One phenylalanine, on a loop of the Escherichia coli protein McbG, has our attention first. Our binder, a nanobody of 117 residues, gathers several side chains around it and hydrogen-bonds to its backbone.

Here is the target: MDIIEKRITKRHLSESELSGVNYYNCIFERIQLDNFNFRDCEFEKCRFVNCSIKNLKLNFFKLIDCEFKDCLLQGVNAADIMFPCTFSLVNCDLRFVDFISLRLQKSIFLSCRFRDCLFEETDLRKSDFTGSEFNNTEFRHSDLSHCDFSMTEGLDINPEINRILSIKIPQEAGLKILKRMGVVVGG

And here is the starting binder: QLQLVESGGGLVQAGGSLRLSCTASGSYANAGWFRQGPGKEREFVASILVSSGRTYYVDSVKGRFTISRDNAKNTLYLQMNSLKSEDTAVYYCAAQVSYRGQWTDHWGKGTRVTVSS

The two are predicted to dock like this:
């Protein structure tokens, strides 16, 4: 079933599960989902604005050219999302979100707060993290080359397990990289 | 250990057609084609979801390329029509299999397509 160019509210969704529905160019505004199941669903060119999305269960799920703005995302394992997977995040609060084995080149992750998140085996080349904050958030075995981490806080990247060619980072994050490489930084 | 074997690449004139095949050694849930042109990063081309047959195409190939699957032969196809020089690339078959509740990606070795003017 295809739903095209609609404004989606809670009344348009089943109480806890949705199956076999494909959204194209829809807007989801001020939706609150907790412990919700998506099965065989696709979202293409959709916008999520001021949504609170927690503890999603995903099965045969696709997310293509979507935007999340001013959202709270918690308890999502993005490894459950099938390729192709493309999306942007603007001013989002993320907690316990795992980005595993994803191709997220040239992604936009502006002014987001990442708390207790993981990026593992993720291709993030040329992505923009400008203005984002990181708390207890790791990058493992990921390609961060040419990323823009300008004006970020709390960024801590291990250069021994990540690719970091030409990354833009604040001085604080650069000092942490030098310390991980065994450099004693002082005056 | 899912194995993917591509075939059907070669040299073709602009405006021509070519069909790529990818035979899999086991089951998968989602599959598709990616390509990497000279000096470029690998990019998505097309995919098919096994459960529904639903397909998705990158805009640059819509209307020219068709992805399909023969369930009996466990073979994925990419029919490429109206080929252009910018379609010159190594084409990779890819598939996703669930392992312990997570999707894992499997890749073929690729097959070269060269479109001459």
């Amino acid at each position: 079933m295809d739903i095209i160019e609609k404004r989606i509210t809670k009344r348009h969704l089943s109480e806890s599960e949705l199956s076999g529905v494909n959204y194209y160019n829809c807007i989801f505004e001020r939706i609150q989902l907790d412990n919700f199941n998506f099965r065989d669903c696709e979202f293409e060119k959709c916008r999520f604005v001021n949504c609170s999305i927690k503890n999603l269960k995903l099965n045969f799920f696709k997310l293509i050219d979507c935007e999340f703005k001013d959202c709270l995302l918690q308890g999502v394992n993005a490894a459950d999302i099938m390729f192709p997977c493309t999306f942007s995040l603007v001013n989002c609060d993320l907690r316990f979100v795992d980005f595993i084995s994803l191709r997220l080149q040239k992604s936009i992750f502006l002014s987001c707060r990442f708390r207790d998140c993981l990026f593992e085996e993720t291709d993030l080349r040329k992505s923009d993290f400008t203005g984002s904050e990181f708390n207890n958030t790791e990058f493992r075995h990921s390609d961060l080359s040419h990323c823009d981490f300008s004006m970020t806080e709390g960024l801590d990247i291990n250069p021994e397990i990540n690719r970091i060619l030409s990354i833009k980072i604040p001085q604080e994050a650069g000092l942490k990289i030098l310390k991980r490489m065994g450099v004693v930084v002082g005056g | 250990q899912l194995q993917l074997v591509e075939s059907g690449g070669g040299l073709v004139q602009a405006g021509g057609s070519l069909r790529l095949s990818c035979t899999a050694s086991g089951s998968y849930a989602n599959a598709g084609w990616f390509r990497q042109g000279p000096g470029k990063e690998r990019e998505f081309v097309a995919s098919i979801l096994v459960s529904s047959g639903r397909t998705y195409y990158v805009d640059s190939v819509k209307g020219r390329f068709t992805i399909s699957r023969d369930n009996a032969k466990n073979t994925l196809y990419l029919q490429m029509n109206s080929l252009k020089s910018e379609d010159t690339a190594v084409y990779y078959c890819a598939a996703q299999v669930s392992y312990r509740g997570q999707w894992t990606d499997h890749w073929g070795k690729g097959t070269r397509v060269t479109v001459s003017s």

Every structure and binding effect we discuss is computed, and none is measured. Numbering runs sequentially along each chain, without an antibody scheme.

That phenylalanine is the target's F83. With M82, P84 and F60 it makes a nonpolar patch, accompanied by charged target residues such as E42, K62, D80 and R103. Each round makes replacements in the best design so far and is compared with it.

## Round 1: positions 51, 95 and 96

We begin with S51T, A95Y and Q96L. The binder's S51 only grazes target D40, and A95 only grazes target F83. Its Q96, however, rests against target M82 and F83 and hydrogen-bonds to the F83 backbone.

This variant ranks far worse, so we keep the start. It cannot be placed reliably on the target. Leucine cannot make glutamine's side-chain hydrogen bond, and tyrosine may be too bulky at 95, but we cannot separate these effects.

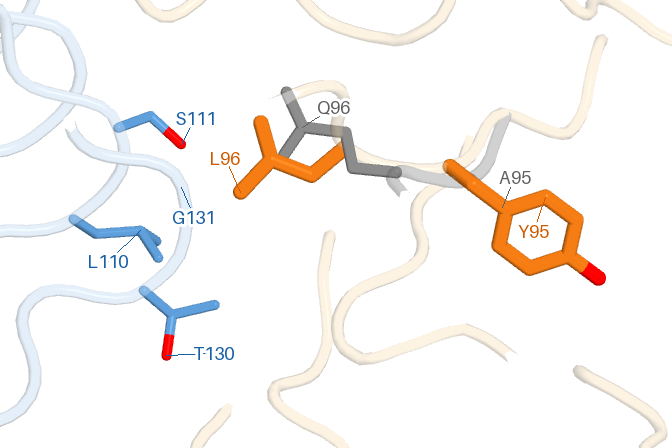
Q96L and A95Y, with the old binder laid onto the new pose, show old side chains in gray, new ones in orange and target L110, S111, T130 and G131 in blue. Dashes in these pictures mark polar contacts in a single prediction; the discussion ignores those that don't recur across predictions.

## Round 2: position 30

Next is N30Q. The asparagine lies against target M82 and hydrogen-bonds to target K62 and the F83 backbone.

The replacement is expected to help slightly, and we carry it forward. Glutamine keeps those interactions and also presses on F83, so its extra carbon probably adds a little packing while the amide does the same job.

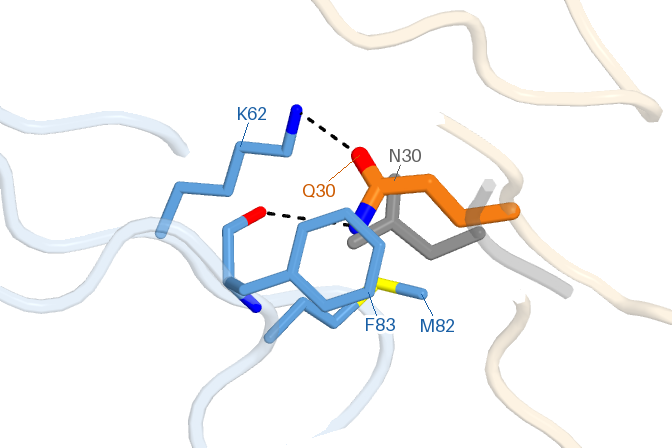
N30Q is shown with target K62, M82 and F83.

## Round 3: positions 30, 49 and 102

Now Q30N restores the asparagine, alongside L49T and Q102R. Going in, Q30 contacts target K62, M82 and F83, L49 leans on target M82, and Q102 skims target N77, A79 and D80.

We get a better predicted binder, which becomes the best design so far. T49 hydrogen-bonds to target E42 and K62, N30 resumes its original contacts, and R102 just brushes target I100. The binder's S51 also gains a hydrogen bond to target D40. A hydroxyl at 49 plausibly suits its charged neighbours better than leucine does, though this round does not isolate it.

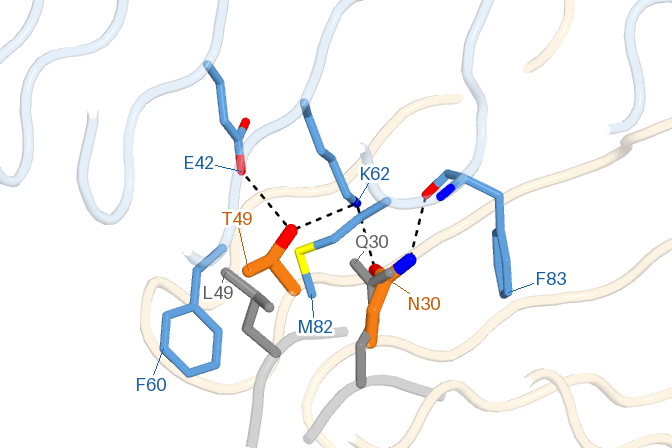
Q30N and L49T appear among target E42, F60, K62, M82 and F83.

## Round 4: positions 49, 99 and 103

Consider T49I, Y99E and W103I. T49 has the hydrogen bonds we just saw, while Y99 has no lasting partner on the target. W103 covers target F60, D80 and M82 and hydrogen-bonds to the D80 backbone.

By the score, the combination is inferior, and we leave it. I49 touches target K62 and M82 without hydrogen bonding, and I103 reaches only target D80. Either loss could explain the result. E99, like the tyrosine, finds no steady partner.

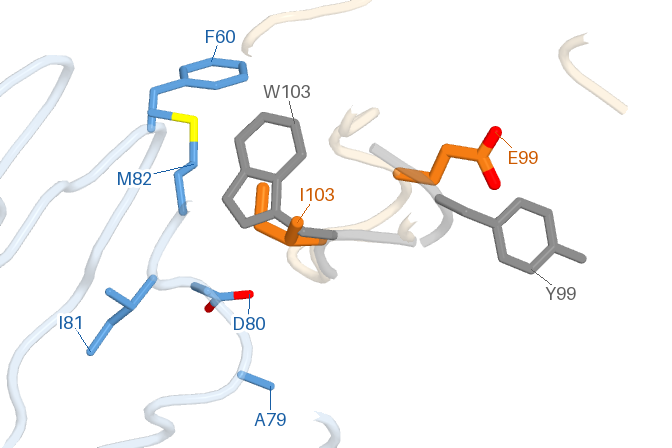
W103I and Y99E are drawn with target F60, A79, D80, I81 and M82.

## Round 5: position 103

What about W103P alone? Again we remove the tryptophan that spans target F60, D80 and M82.

This ranks better and is now the best design so far. Proline still sits against D80 and M82, while the binder's S98 meets F60 and its R102 forms a salt bridge with D80. Proline restricts the backbone, so it may hold this binder loop in a shape that brings neighbouring residues into contact.

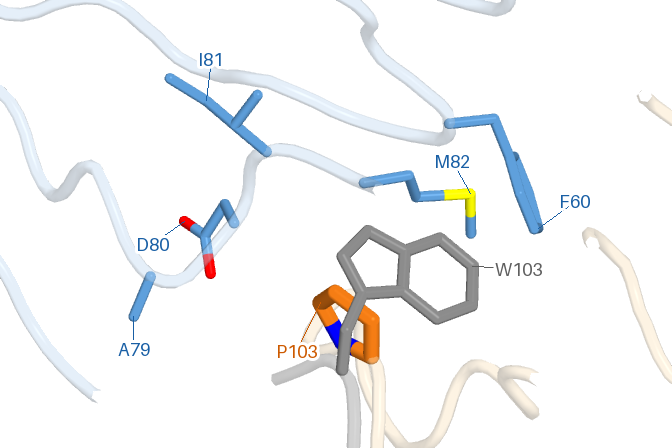
W103P is seen beside target F60, A79, D80, I81 and M82.

## Round 6: position 54

R54K exchanges one positive side chain for another. The arginine forms a salt bridge with target D2 and lies along target N22.

The ranking is essentially unchanged, and arginine stays. Lysine keeps the N22 contact but not the salt bridge. The binder's R102 and D105 also lose their bridges to target D80 and R103, while its G101 backbone gains a hydrogen bond to target N59. Perhaps these shifts balance, or the bridges contribute little.

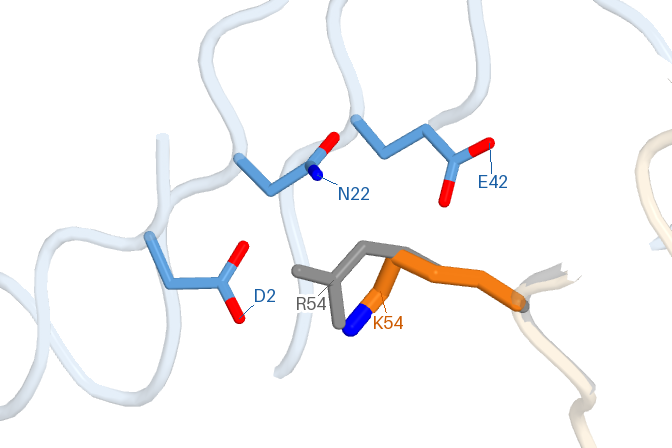
R54K is shown near target D2, N22 and E42.

## Round 7: positions 54, 96 and 102

Here we combine R54T, Q96F and R102S. R54 pairs with target D2, Q96 holds target M82 and F83, and R102 touches target A79 and pairs with D80.

The result is a far poorer predicted binder, and we drop it. With no trustworthy bound arrangement, we have no new contacts to read. As in round 1, the glutamine that bonds to the F83 backbone is gone, which makes it a suspect, although other replacements accompany it both times.

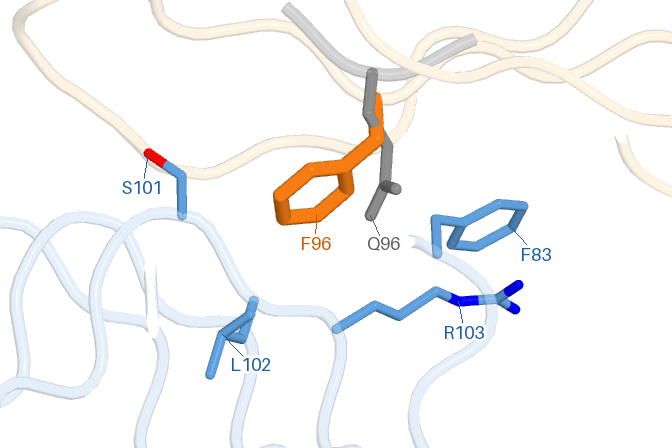
Q96F is shown with the old binder laid onto the new pose, near target F83, S101, L102 and R103.

## Round 8: positions 31, 98 and 103

Take A31M, S98E and P103I. A31 hardly reaches target F83, S98 rests on target F60, and P103 meets target D80 and M82.

The score calls this about even, so nothing carries forward. M31 remains marginal, E98 still rests on F60, and I103 contacts F60, D80 and M82. Largely preserved packing may explain the tie. Notice that isoleucine at 103 is tolerated in this company, so we should hesitate to blame it for round 4.

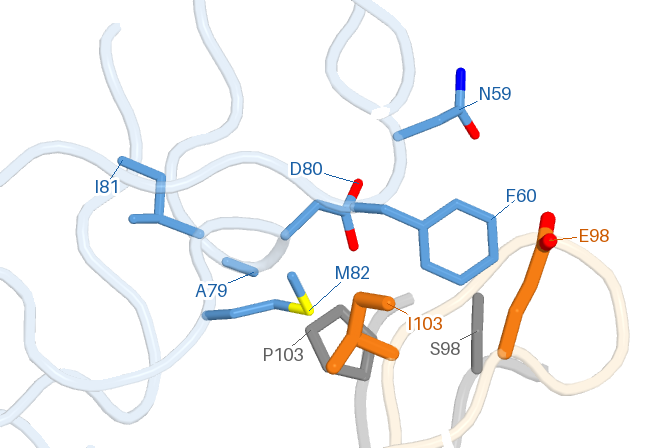
P103I and S98E appear with target N59, F60, A79, D80, I81 and M82.

## Round 9: position 101

G101E puts an acidic side chain on a glycine that only skirts target L58, N59 and D80.

It is expected to hurt, and we keep glycine. Glutamate makes just glancing contact with target K57, N59 and D80, and farther away the binder's E41 loses its salt bridge to target R125. The loop may need glycine's backbone freedom, or the new charge may be unwelcome near D80.

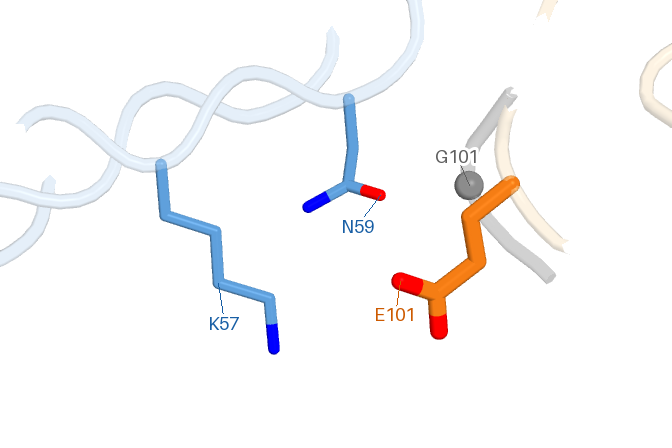
G101E is drawn beside target K57 and N59.

## Round 10: position 102

With R102K, we replace the arginine that lies against target A79 and forms a salt bridge with target D80.

Lysine ranks worse and is set aside. It scarcely reaches target N77 and D80, making neither of the old interactions. Positive charge alone seems insufficient here; how the side chain meets the target probably matters more.

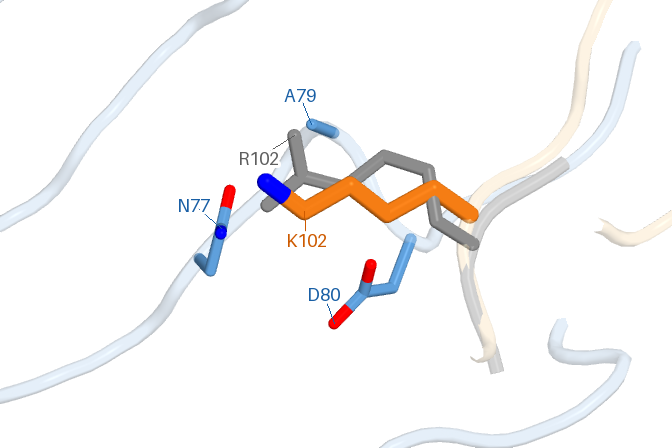
R102K is shown with target N77, A79 and D80.

## Round 11: position 105

Now try D105Y. The binder's aspartate makes a salt bridge with target R103.

This is a poorer predicted binder, so aspartate remains. Tyrosine settles against target F83 and R103 but cannot pair charges, and binder E41 loses its hold on target R125. The added packing apparently fails to repay those losses, although round 6 shows that the R103 bridge can lapse without a net penalty.

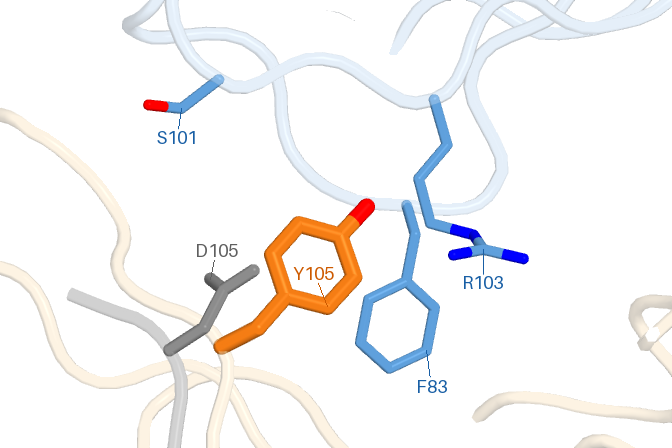
D105Y is seen near target F83, S101 and R103.

## Round 12: position 99

Y99P puts proline in place of a tyrosine that has no persistent contact with the target.

The predicted effect is about neutral, and we stay with tyrosine. Proline makes no lasting contact either, which suggests that this side chain matters little to the interface.

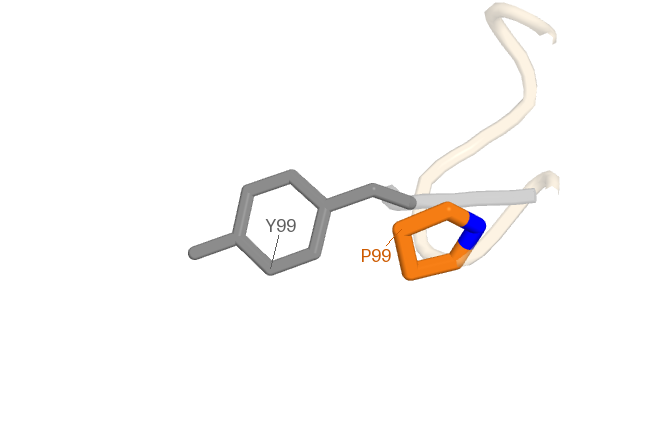
Y99P is shown with no target residue close enough to draw.

## Round 13: positions 31, 48 and 105

A31F, I48Y and D105A come together. A31 and I48 lie at the very edge of contact with target F83 and K62, respectively, while D105 pairs with target R103.

Together they are inferior by the score and are not kept. F31 still only grazes F83, and neither Y48 nor A105 engages the target steadily. Losing the aspartate would fit round 11, but the added rings might also disturb the nanobody's own packing.

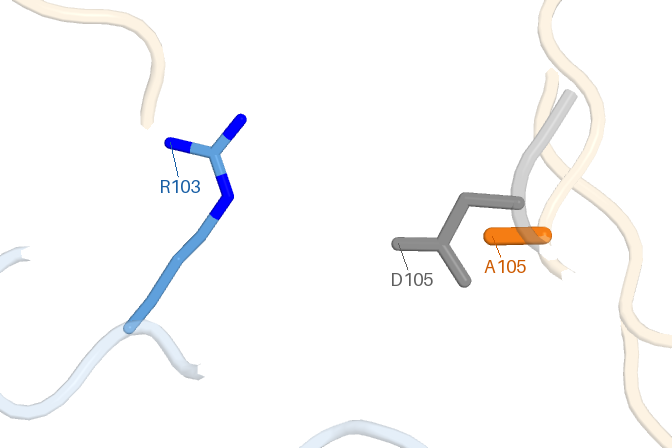
D105A is drawn with target R103.

## Round 14: position 102

R102T brings a short, neutral side chain to the spot where arginine contacts target A79 and D80.

The two designs rank about level, and arginine is retained. Threonine hydrogen-bonds to D80. Set beside the lysine result, this suggests that a well-placed polar group can stand in for the salt bridge.

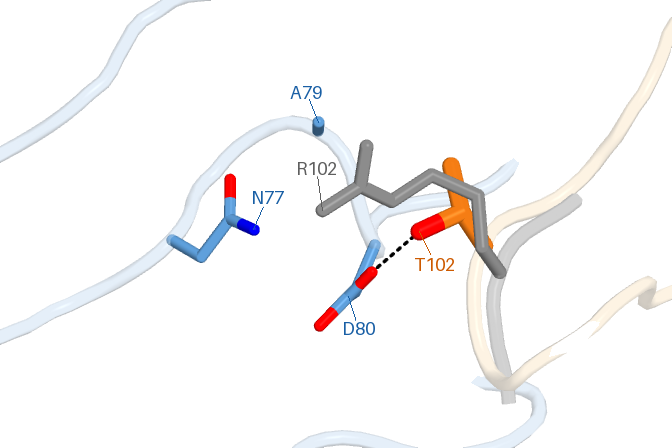
R102T appears beside target N77, A79 and D80.

## Round 15: position 30

In N30I, we change the asparagine that touches target M82 and hydrogen-bonds to target K62 and the F83 backbone.

This single replacement is expected to hurt badly, so we keep asparagine. No dependable model of the complex emerges. Since asparagine and glutamine both serve here, the likely cause is the missing amide, though isoleucine's branched shape may also fit poorly.

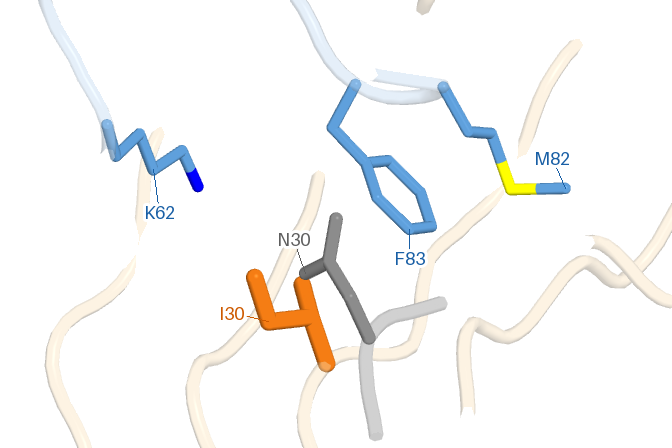
N30I is shown with target K62, M82 and F83.

## Round 16: positions 29, 54 and 94

We turn to A29M, R54S and A94L. A29 sits against target F60 and M82, R54 contacts target D2 and N22, and A94 lies against target F83.

The variant ranks worse, and we pass over it. M29 and L94 keep the same partners, while S54 hydrogen-bonds to target E42 instead. Meanwhile, binder Q96 loses its bond to the F83 backbone, and binder S98 leaves F60. The larger side chains may be crowding the patch, but no single replacement can be blamed.

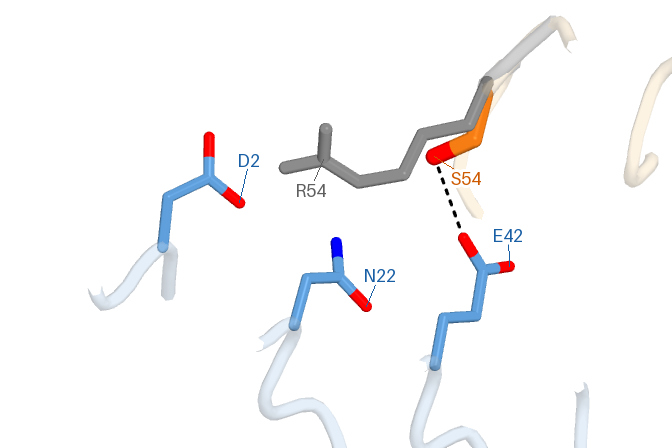
R54S is drawn near target D2, N22 and E42.

## What McbG wants from a binder

The best design overall comes from round 5. It carries L49T, Q102R and W103P, ranks far better than the start, and has a confidently predicted interface.

Here is its sequence: QLQLVESGGGLVQAGGSLRLSCTASGSYANAGWFRQGPGKEREFVASITVSSGRTYYVDSVKGRFTISRDNAKNTLYLQMNSLKSEDTAVYYCAAQVSYRGRPTDHWGKGTRVTVSS

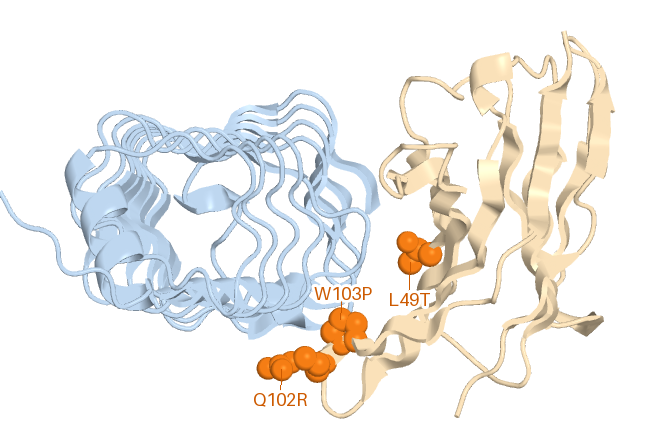
The whole final complex shows the target in pale blue and the binder in pale orange, with the side chains of L49T, Q102R and W103P as orange spheres.

The predictions favor a binder that surrounds target M82 and F83 while hydrogen-bonding to the F83 backbone. That means an amide at binder position 30 and, on less direct evidence, glutamine at 96, with F34 and the small A29 and A94 supplying packing. Threonine at 49 appears to suit target E42 and K62, though it is never tested alone.

Near target D80, they favor glycine at binder position 101, arginine or threonine at 102, and proline over tryptophan at 103. Aspartate is preferred at 105, opposite target R103. The binder has some latitude too, accepting lysine at 54 and proline at 99.

The predictions argue against isoleucine at 30, glutamate at 101, lysine at 102 and tyrosine at 105. More tentatively, they warn against trading Q96 for a hydrophobic residue or enlarging the alanines that already pack against the target's nonpolar patch.